# Mutating an antibody Fv against a BppU N-terminal domain-containing protein

The target is a BppU N-terminal domain-containing protein from Megasphaera elsdenii, or possibly one domain of it.

Target sequence: MAKIKQTTPTHDFVVPQGEDFIFQLKLYTGDNTGKQPLNITGYQFRCEVREEAGDDSPAMTADCHIVNNVSGIVEIHFKADDSDTLELDGTYYGELSQYTYDVFEVDSDGLEKRILCGYLYVSPSVSNR

Starting antibody Fv: VH: QVQLVQSGAELKKPGSSVKVSCKASGYTFTGHSMNWVKQAPGQGLEWIGRIRPRSGRTHYNQDFKDKATLTVDKSTNTAYMELSSLRSEDTAVYYCARSEGVTIQDWGQGTLVTVSS VL: DIQMTQSPSTLSASVGDRVTITCKASENIDLFLSWYQQKPGKAPKLLIYGADKLETGVPSRFSGSGSGTDFTLTISSLQPDDFATYYCGQSIFPPPTFGQGTKVEVK

Backbone model:
Amino acid sequence: MAKIKQTTPTHDFVVPQGEDFIFQLKLYTGDNTGKQPLNITGYQFRCEVREEAGDDSPAMTADCHIVNNVSGIVEIHFKADDSDTLELDGTYYGELSQYTYDVFEVDSDGLEKRILCGYLYVSPSVSNR
Amino acid sequence: QVQLVQSGAELKKPGSSVKVSCKASGYTFTGHSMNWVKQAPGQGLEWIGRIRPRSGRTHYNQDFKDKATLTVDKSTNTAYMELSSLRSEDTAVYYCARSEGVTIQDWGQGTLVTVSS
Amino acid sequence: DIQMTQSPSTLSASVGDRVTITCKASENIDLFLSWYQQKPGKAPKLLIYGADKLETGVPSRFSGSGSGTDFTLTISSLQPDDFATYYCGQSIFPPPTFGQGTKVEVK
């Protein structure tokens, strides 16, 4: 019996709690050979963060917006106010707490695809905000 | 100095319930998850679940989701585990243990629960 | 669930011996492995976290190594205080899981 493996690209982040943390995704057609920037006009994106993948509701939802639709650039924003509400397993900045996340794209026809997943490690902040 | 002090040993009849306490001191109680771990006589360690003290949010090992209920009292820095519908296989030492980062780090002294007919 | 398998289950040794205990995870857990020592009637005590980092107050004769799925605890020169049961564990990938234990006993 062949094993089924998940094929979504993975990337783990370390984010300070209470900091606006922003990164961009560049999306391409095809694989490494001959790929072109994906035109994401009419696409939507969703990024949810959970303690465990099976939780009924997200611990937070990141903002996603298209920066350049022709070049396939979307920006994901973990907002400071949202991450400030996350419960952690430590009070010292070196004591990272693990959350899980994924990013879904919804193409112009409404088809959904998971395009990135991984862990979000949250670092406690010293300063009160 | 982190300390976790658990309630004393319990002798229970089958079908009853028990509530074990774990009083925490020496750290910010709401800043760390509290875990509970079972060790049956002569056996290894089995994770029961954890509780986020600020919200009371819990996650359970599937084997214990109908057996254990975790709660906290933030005013007394105390975590509780209630075991329901006790059976002989629930006889074990039960530990509370504090998470620090991604590690289960500081352990209580354990509470022996004996279930006997 | 990630299964943690320790080897050996029981080990007979004398004071001064070099002792090696292995732990194998069923899935890649990177460096997120802990080692615990437990003596009869006592709670587990954290010895090593992050695969190779000694917890405060743990003697330097204890060391850890490994990454991914294969991990080792080494006691370079066994002392009388080291006869105990040792557990590996991971708590980063739900649910947290522990090895079945390795009892180190007097030869």
């Amino acid at each position: 019996m062949a094993k089924i493996k998940q094929t979504t690209p993975t990337h783990d982040f370390v984010v300070p709690q209470g900091e606006d943390f922003i990164f961009q995704l560049k999306l391409y057609t095809g694989d490494n050979t001959g790929k072109q920037p994906l035109n994401i006009t009419g696409y939507q994106f969703r990024c949810e963060v959970r303690e465990e993948a099976g939780d009924d509701s997200p611990a937070m939802t990141a903002d996603c917006h298209i920066v350049n639709n022709v070049s396939g650039i979307v920006e994901i924003h973990f907002k400071a106010d949202d991450s400030d509400t996350l419960e952690l397993d430590g009070t010292y900045y070196g004591e990272l707490s693990q959350y899980t996340y994924d990013v879904f794209e919804v193409d112009s026809d409404g088809l959904e695809k998971r395009i990135l997943c991984g862990y979000l490690y949250v670092s406690p902040s010293v300063s009160n905000r | 100095q982190v300390q976790l002090v658990q309630s004393g040993a319990e002798l229970k009849k089958p079908g009853s319930s028990v509530k074990v306490s774990c009083k925490a001191s020496g750290y910010t109680f709401t800043g760390h998850s509290m875990n509970w771990v079972k060790q049956a006589p002569g056996q290894g360690l089995e994770w029961i679940g954890r509780i986020r003290p600020r919200s009371g949010r819990t996650h359970y090992n599937q084997d214990f989701k109908d057996k254990a209920t975790l709660t906290v009292d933030k005013s007394t820095n105390t975590a509780y585990m209630e075991l329901s519908s006790l059976r002989s296989e629930d006889t074990a030492v039960y530990y509370c243990a504090r998470s620090e980062g991604v590690t289960i780090q500081d352990w209580g002294q354990g509470t022996l629960v004996t279930v006997s007919s | 669930d990630i299964q943690m398998t320790q080897s050996p289950s029981t080990l007979s040794a004398s004071v001064g011996d070099r002792v090696t205990i292995t732990c194998k995870a069923s899935e890649n857990i990177d460096l997120f492995l802990s080692w615990y020592q437990q003596k009869p009637g006592k709670a587990p005590k954290l010895l090593i976290y992050g695969a190779d980092k000694l917890e405060t107050g743990v003697p330097s004769r204890f060391s850890g190594s490994g990454s991914g799925t294969d991990f080792t605890l080494t006691i370079s020169s066994l002392q009388p205080d080291d006869f105990a049961t040792y557990y590996c564990g991971q708590s980063i990938f739900p649910p947290p899981t522990f090895g079945q234990g390795t009892k180190v006993e007097v030869k």

The site combines target loop residues (Asp12, Glu51, Glu52, Asp55, Glu87 to Thr91, Glu95 and Leu96) with strand residues (Ser97 to Tyr99, Tyr119 and Tyr121). All structures and binding outcomes here are computed predictions, with nothing measured in the laboratory.

Binder residues are marked HC (heavy chain) or LC (light chain), and unmarked residues belong to the target. Numbering runs sequentially along each chain. Each round mutates the parent sequence, the best design so far, which changes only where stated.

Round 1. Q: Do HC T28G, R50Y and G101P confer improved recognition of the target? A: No, predicted recognition worsens greatly. In the parent sequence, HC Arg50 forms a salt bridge with Glu52, HC Gly101 shares a backbone hydrogen bond with Asp89, and HC Thr28 has no lasting contact. The variant cannot be placed reliably. Tyrosine lacks the positive charge and proline restricts the backbone, so either might contribute.

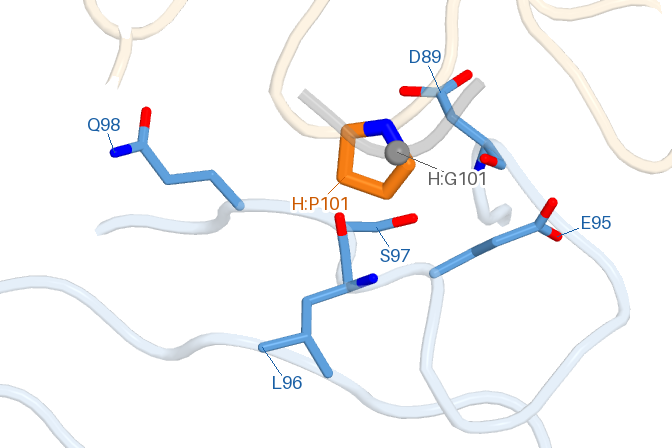
HC G101P overlaid on the parent pose near Asp89 and Glu95, with the old residue gray, the new one orange and target residues blue. Only one of the repeated predictions is pictured each time, with dashes for its possible hydrogen bonds; only those that persist from model to model count as bonds in the text.

Round 2. Q: Will HC H32F let the binder engage the target more strongly? A: No, less strongly, according to the prediction. HC His32, in CDR-H1, rests against Asp89 and Gly90. Phenylalanine keeps a ring but gives up polarity, although the variant's pose is too uncertain to show whether that is the cause.

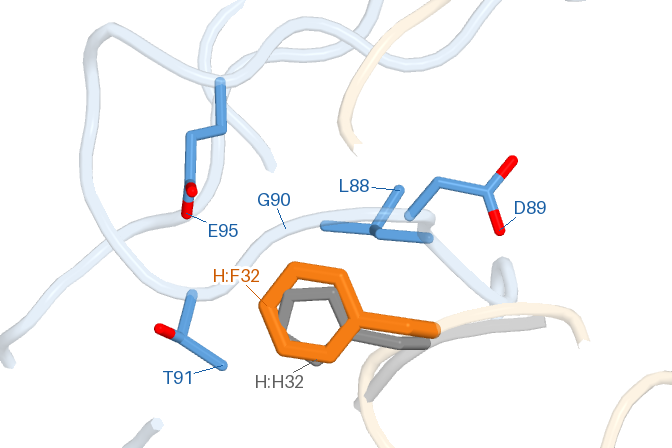
HC H32F with Asp89, Gly90 and Thr91.

Round 3. Q: Should the HC H59Q variant bind worse than the parent sequence? A: Yes, it is predicted to bind far worse. HC His59 lies against Glu51 and Glu52 and hydrogen-bonds to Asp55. No dependable pose emerges with glutamine. Since glutamine can also form hydrogen bonds, the ring's shape or its capacity for positive charge may be what suits this acidic cluster.

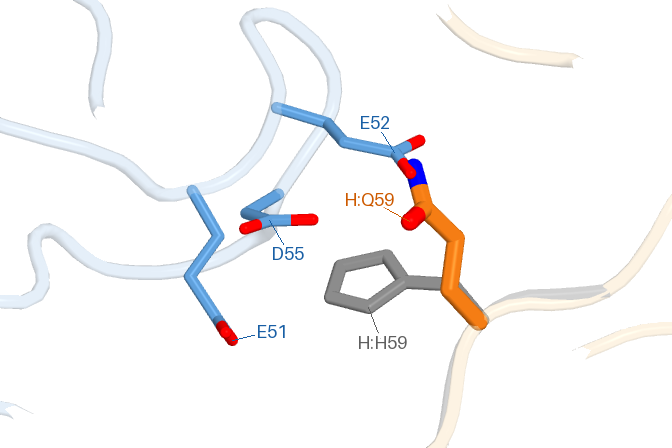
HC H59Q overlaid on the parent pose near Glu51, Glu52 and Asp55.

Round 4. Q: Are HC R50Y, R52E and G101P deleterious to binding? A: Yes, severely so in the model. HC Arg52 forms salt bridges with Glu51 and Asp89 and hydrogen-bonds to the Leu88 backbone, so glutamate here probably turns attraction into repulsion. However, the variant has no trustworthy pose, and the other mutations also appear in the losing combination of round 1.

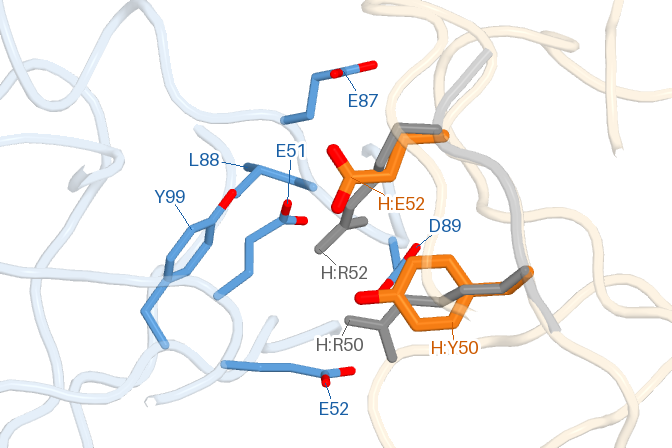
HC R52E and R50Y overlaid on the parent pose near Glu51, Glu52 and Asp89.

Round 5. Q: Do HC R50H, R57N and V102I improve recognition? A: No, computed recognition worsens. HC Arg50 pairs with Glu52 and HC Arg57 with Glu51 and Asp55, while HC Val102 only grazes Leu96. The new contacts are uncertain, but losing positive charge seems a likelier cause than slightly enlarging the valine.

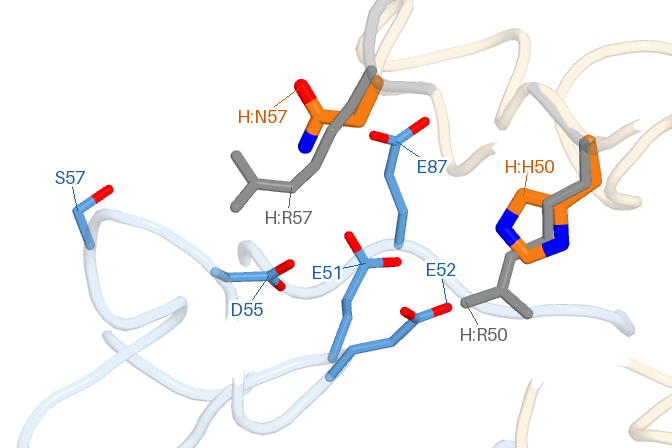
HC R57N and R50H overlaid on the parent pose near Glu51, Glu52 and Asp55.

Round 6. Q: Will HC G31D with LC I92P and F93N let the binder engage more strongly? A: Yes, modelled binding is stronger, and this variant becomes the parent sequence. HC Asp31 keeps the backbone hydrogen bond to Gly90 and adds contact with Thr91. LC Asn93 hydrogen-bonds to Tyr119, which the phenylalanine leans against. LC Pro92 merely brushes Gln98, whereas isoleucine contacts both Gln98 and Tyr121. Elsewhere, LC Phe32 meets Tyr121, and LC Asp30 approaches the like-charged Asp12. The new contacts may outweigh the losses, but no single mutation can be credited.

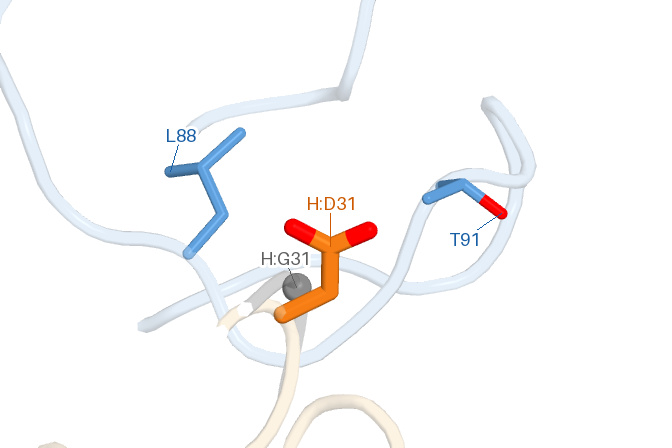
HC G31D with Leu88 and Thr91.

Round 7. Q: Should a variant with HC R57G, H59A and G101I bind worse than the parent sequence? A: Yes, far worse binding is expected. The mutations remove the HC Arg57 salt bridge to Glu51 and the HC His59 hydrogen bond to Asp55, and add bulk where HC Gly101 meets the Asp89 backbone. Each could hurt, and the variant finds no convincing placement.

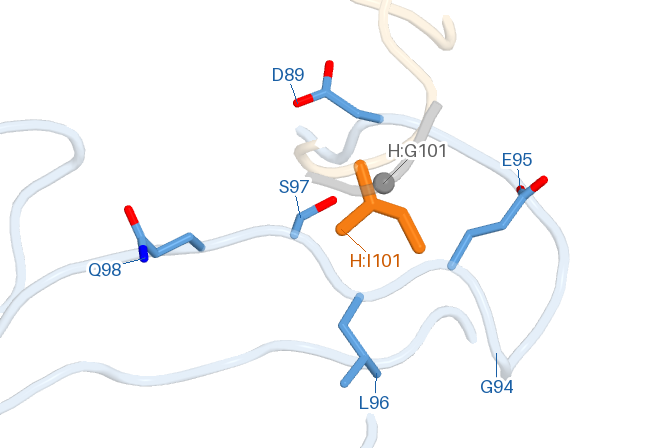
HC G101I overlaid on the parent pose near Asp89, Glu95 and Leu96.

Round 8. Q: Is HC H32F deleterious in the current parent sequence? A: No, it is predicted to be about neutral, and it is not retained. HC His32 now only skims Leu88, Asp89 and Gly90. Phenylalanine settles against Asp89, Gly90 and Thr91, and HC Arg57 regains its salt bridge with Asp55, yet these contacts bring no evident benefit. Comparison with round 2 shows that a mutation's effect can depend on the surrounding sequence.

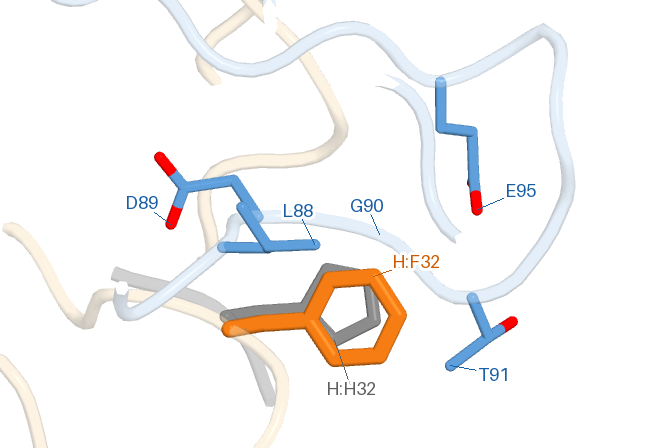
HC H32F with Leu88, Asp89, Gly90 and Thr91.

Round 9. Q: Does HC H32F with LC P92V and P95R confer improved recognition? A: No, predicted recognition is essentially unaffected, so the parent sequence stands. HC Phe32 repeats its contacts from round 8. LC Val92 replaces proline's faint touch on Gln98 with a backbone hydrogen bond, and LC position 95 has no persistent contact as either proline or arginine. Again, added contacts do not translate into a gain.

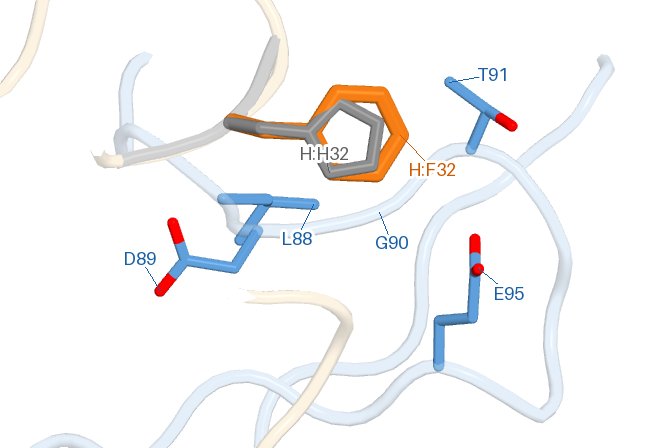
HC H32F with Asp89, Gly90, Thr91 and Glu95.

Round 10. Q: Will HC E100R let the binder engage more strongly? A: Yes, far more strongly in the prediction, and the mutation joins the parent sequence. HC Glu100, in CDR-H3, sits against Glu95, bringing negative charges together. Arginine keeps the contact with the opposite charge. No salt bridge appears, so relief of repulsion and a better match to the acidic surface are the likely reasons. Meanwhile, HC Arg52 switches its hydrogen bond from the Leu88 backbone to Tyr99, HC His32 closes on Gly90, and LC Pro92 nestles against Gln98.

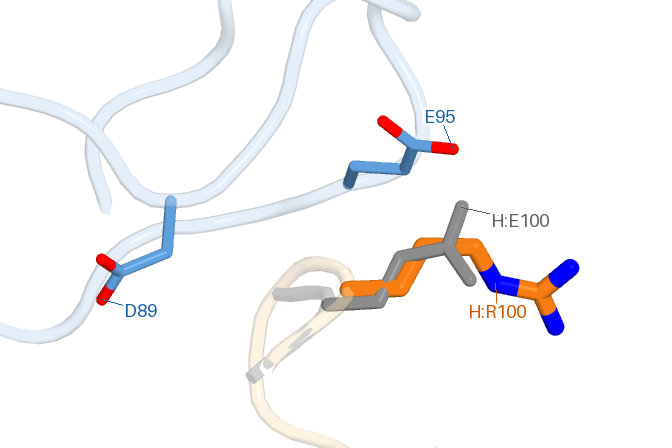
HC E100R with Asp89 and Glu95.

Round 11. Q: Should the LC P92Q variant bind worse than the parent sequence? A: Yes, its computed binding is worse. Where proline rests on Gln98, glutamine makes a backbone hydrogen bond to it, contacts Tyr119 and hydrogen-bonds to Tyr121. HC Arg100 also gains a salt bridge with Glu95, and HC Val102 reaches Tyr121. However, HC Ser99 loses contact with Asp89, and LC Asn93 loses a hydrogen bond to Gln98. Those losses may matter, but the contacts do not clearly explain the result.

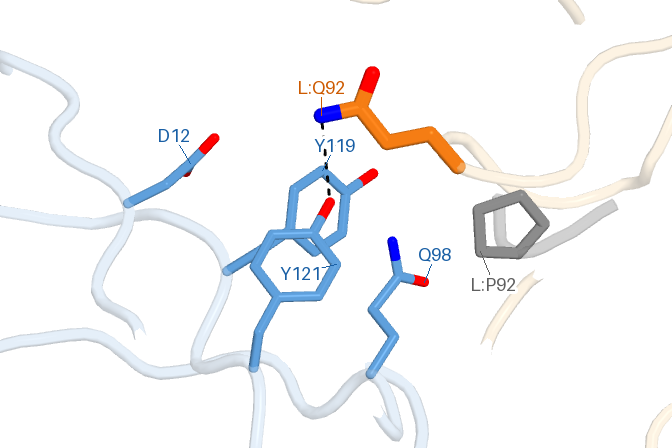
LC P92Q with Gln98, Tyr119 and Tyr121.

Round 12. Q: Are HC S33G, R52A and V102F deleterious to binding? A: Yes, they are predicted to be highly deleterious. HC Ser33 hydrogen-bonds to Asp89, HC Arg52 bridges Glu51 and Asp89, and HC Val102 lies against Leu96, sharing a backbone hydrogen bond. The variant's pose is unresolved. Stripping side-chain partners from Asp89 is a plausible cause, as is crowding by phenylalanine.

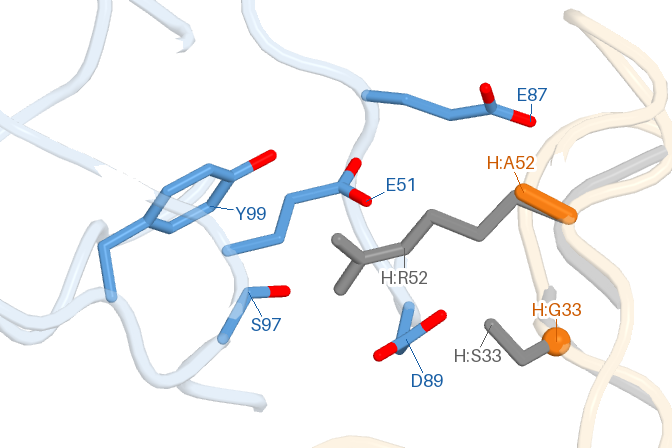
HC R52A and S33G overlaid on the parent pose near Glu51, Asp89 and Tyr99.

Round 13. Q: Does HC D31V confer improved recognition? A: No, modelled recognition worsens. Valine keeps both the Gly90 backbone bond and the Thr91 contact. Elsewhere, HC Val102 gains contact with Tyr121 while HC Arg52 loses its hydrogen bond to Tyr99. The local contacts offer no explanation, though aspartate may suit these polar surroundings better.

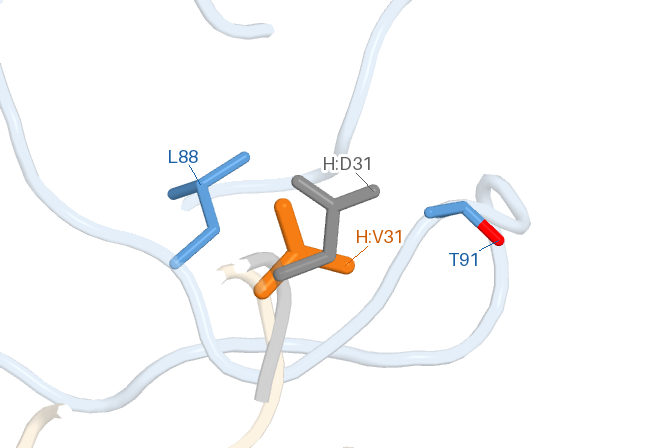
HC D31V with Leu88 and Thr91.

Round 14. Q: Will HC G101I alone let the binder engage more strongly? A: No, it is expected to engage far less strongly. HC Gly101 bonds backbone to backbone with Asp89, and with isoleucine no credible pose emerges. This close approach probably needs glycine's small size or flexibility, which also fits rounds 1, 4 and 7.

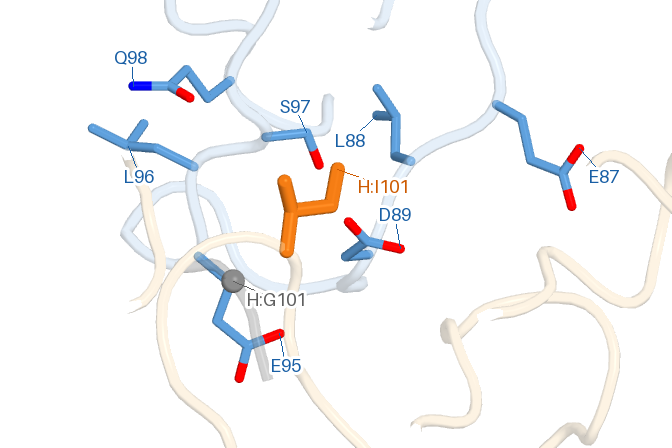
HC G101I overlaid on the parent pose near Asp89, Leu96 and Ser97.

Round 15. Q: Should a variant with HC S55H plus LC F32K and P94K bind worse than the parent sequence? A: Yes, the prediction is far worse. HC Ser55 hydrogen-bonds to Glu87, LC Phe32 leans on Tyr121, and LC Pro94 sits against Glu52. The new arrangement is uncertain, but extra positive charge apparently cannot make up for disturbing these close fits.

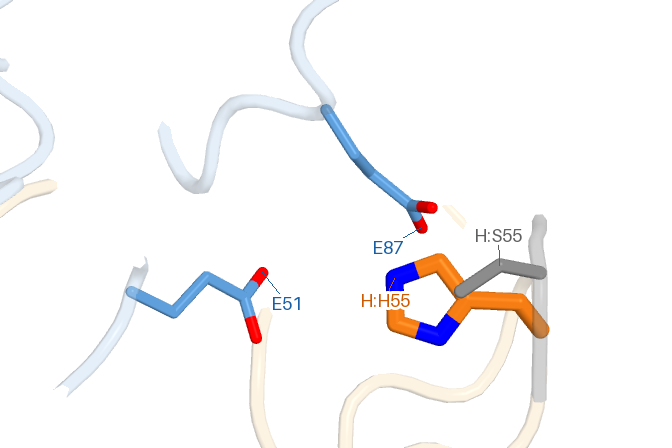
HC S55H with Glu51 and Glu87.

The best design overall comes from round 10 and carries HC G31D and E100R with LC I92P and F93N. It is predicted to bind far better than the starting Fv, with moderate confidence in the modelled interface.

Final sequence: VH: QVQLVQSGAELKKPGSSVKVSCKASGYTFTDHSMNWVKQAPGQGLEWIGRIRPRSGRTHYNQDFKDKATLTVDKSTNTAYMELSSLRSEDTAVYYCARSRGVTIQDWGQGTLVTVSS VL: DIQMTQSPSTLSASVGDRVTITCKASENIDLFLSWYQQKPGKAPKLLIYGADKLETGVPSRFSGSGSGTDFTLTISSLQPDDFATYYCGQSPNPPPTFGQGTKVEVK

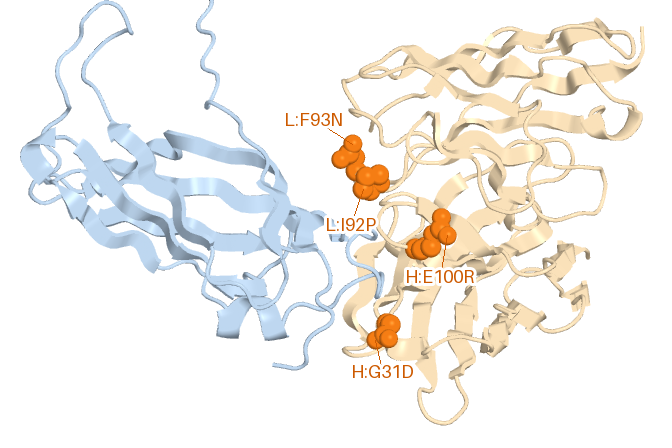
The final complex, with the target pale blue, the binder pale orange and side chains that differ from the start as orange spheres.

The predictions favor a binder that meets this target's acidic loops with well-placed basic and polar side chains. CDR-H2 supplies HC Arg50, Arg52, Arg57 and His59 for Glu51, Glu52, Asp55 and Asp89, while HC Arg100 beside Glu95 gives the clearest gain from a single mutation. Small residues suit the close approaches: HC Ser33 and Gly101 at Asp89, and HC Ser55 at Glu87. Single mutations also support aspartate over valine at HC position 31 and proline over glutamine at LC position 92. HC Val102 and LC Phe32, Asn93 and Pro94 round out the interface, though they, like the serines and the CDR-H2 arginines above, are tested only in combinations.

The predictions disfavor an acidic residue facing Glu95, removal of those arginines or HC His59, and bulk at HC position 101. Neither extra contacts nor extra positive charge is enough by itself to improve predicted binding.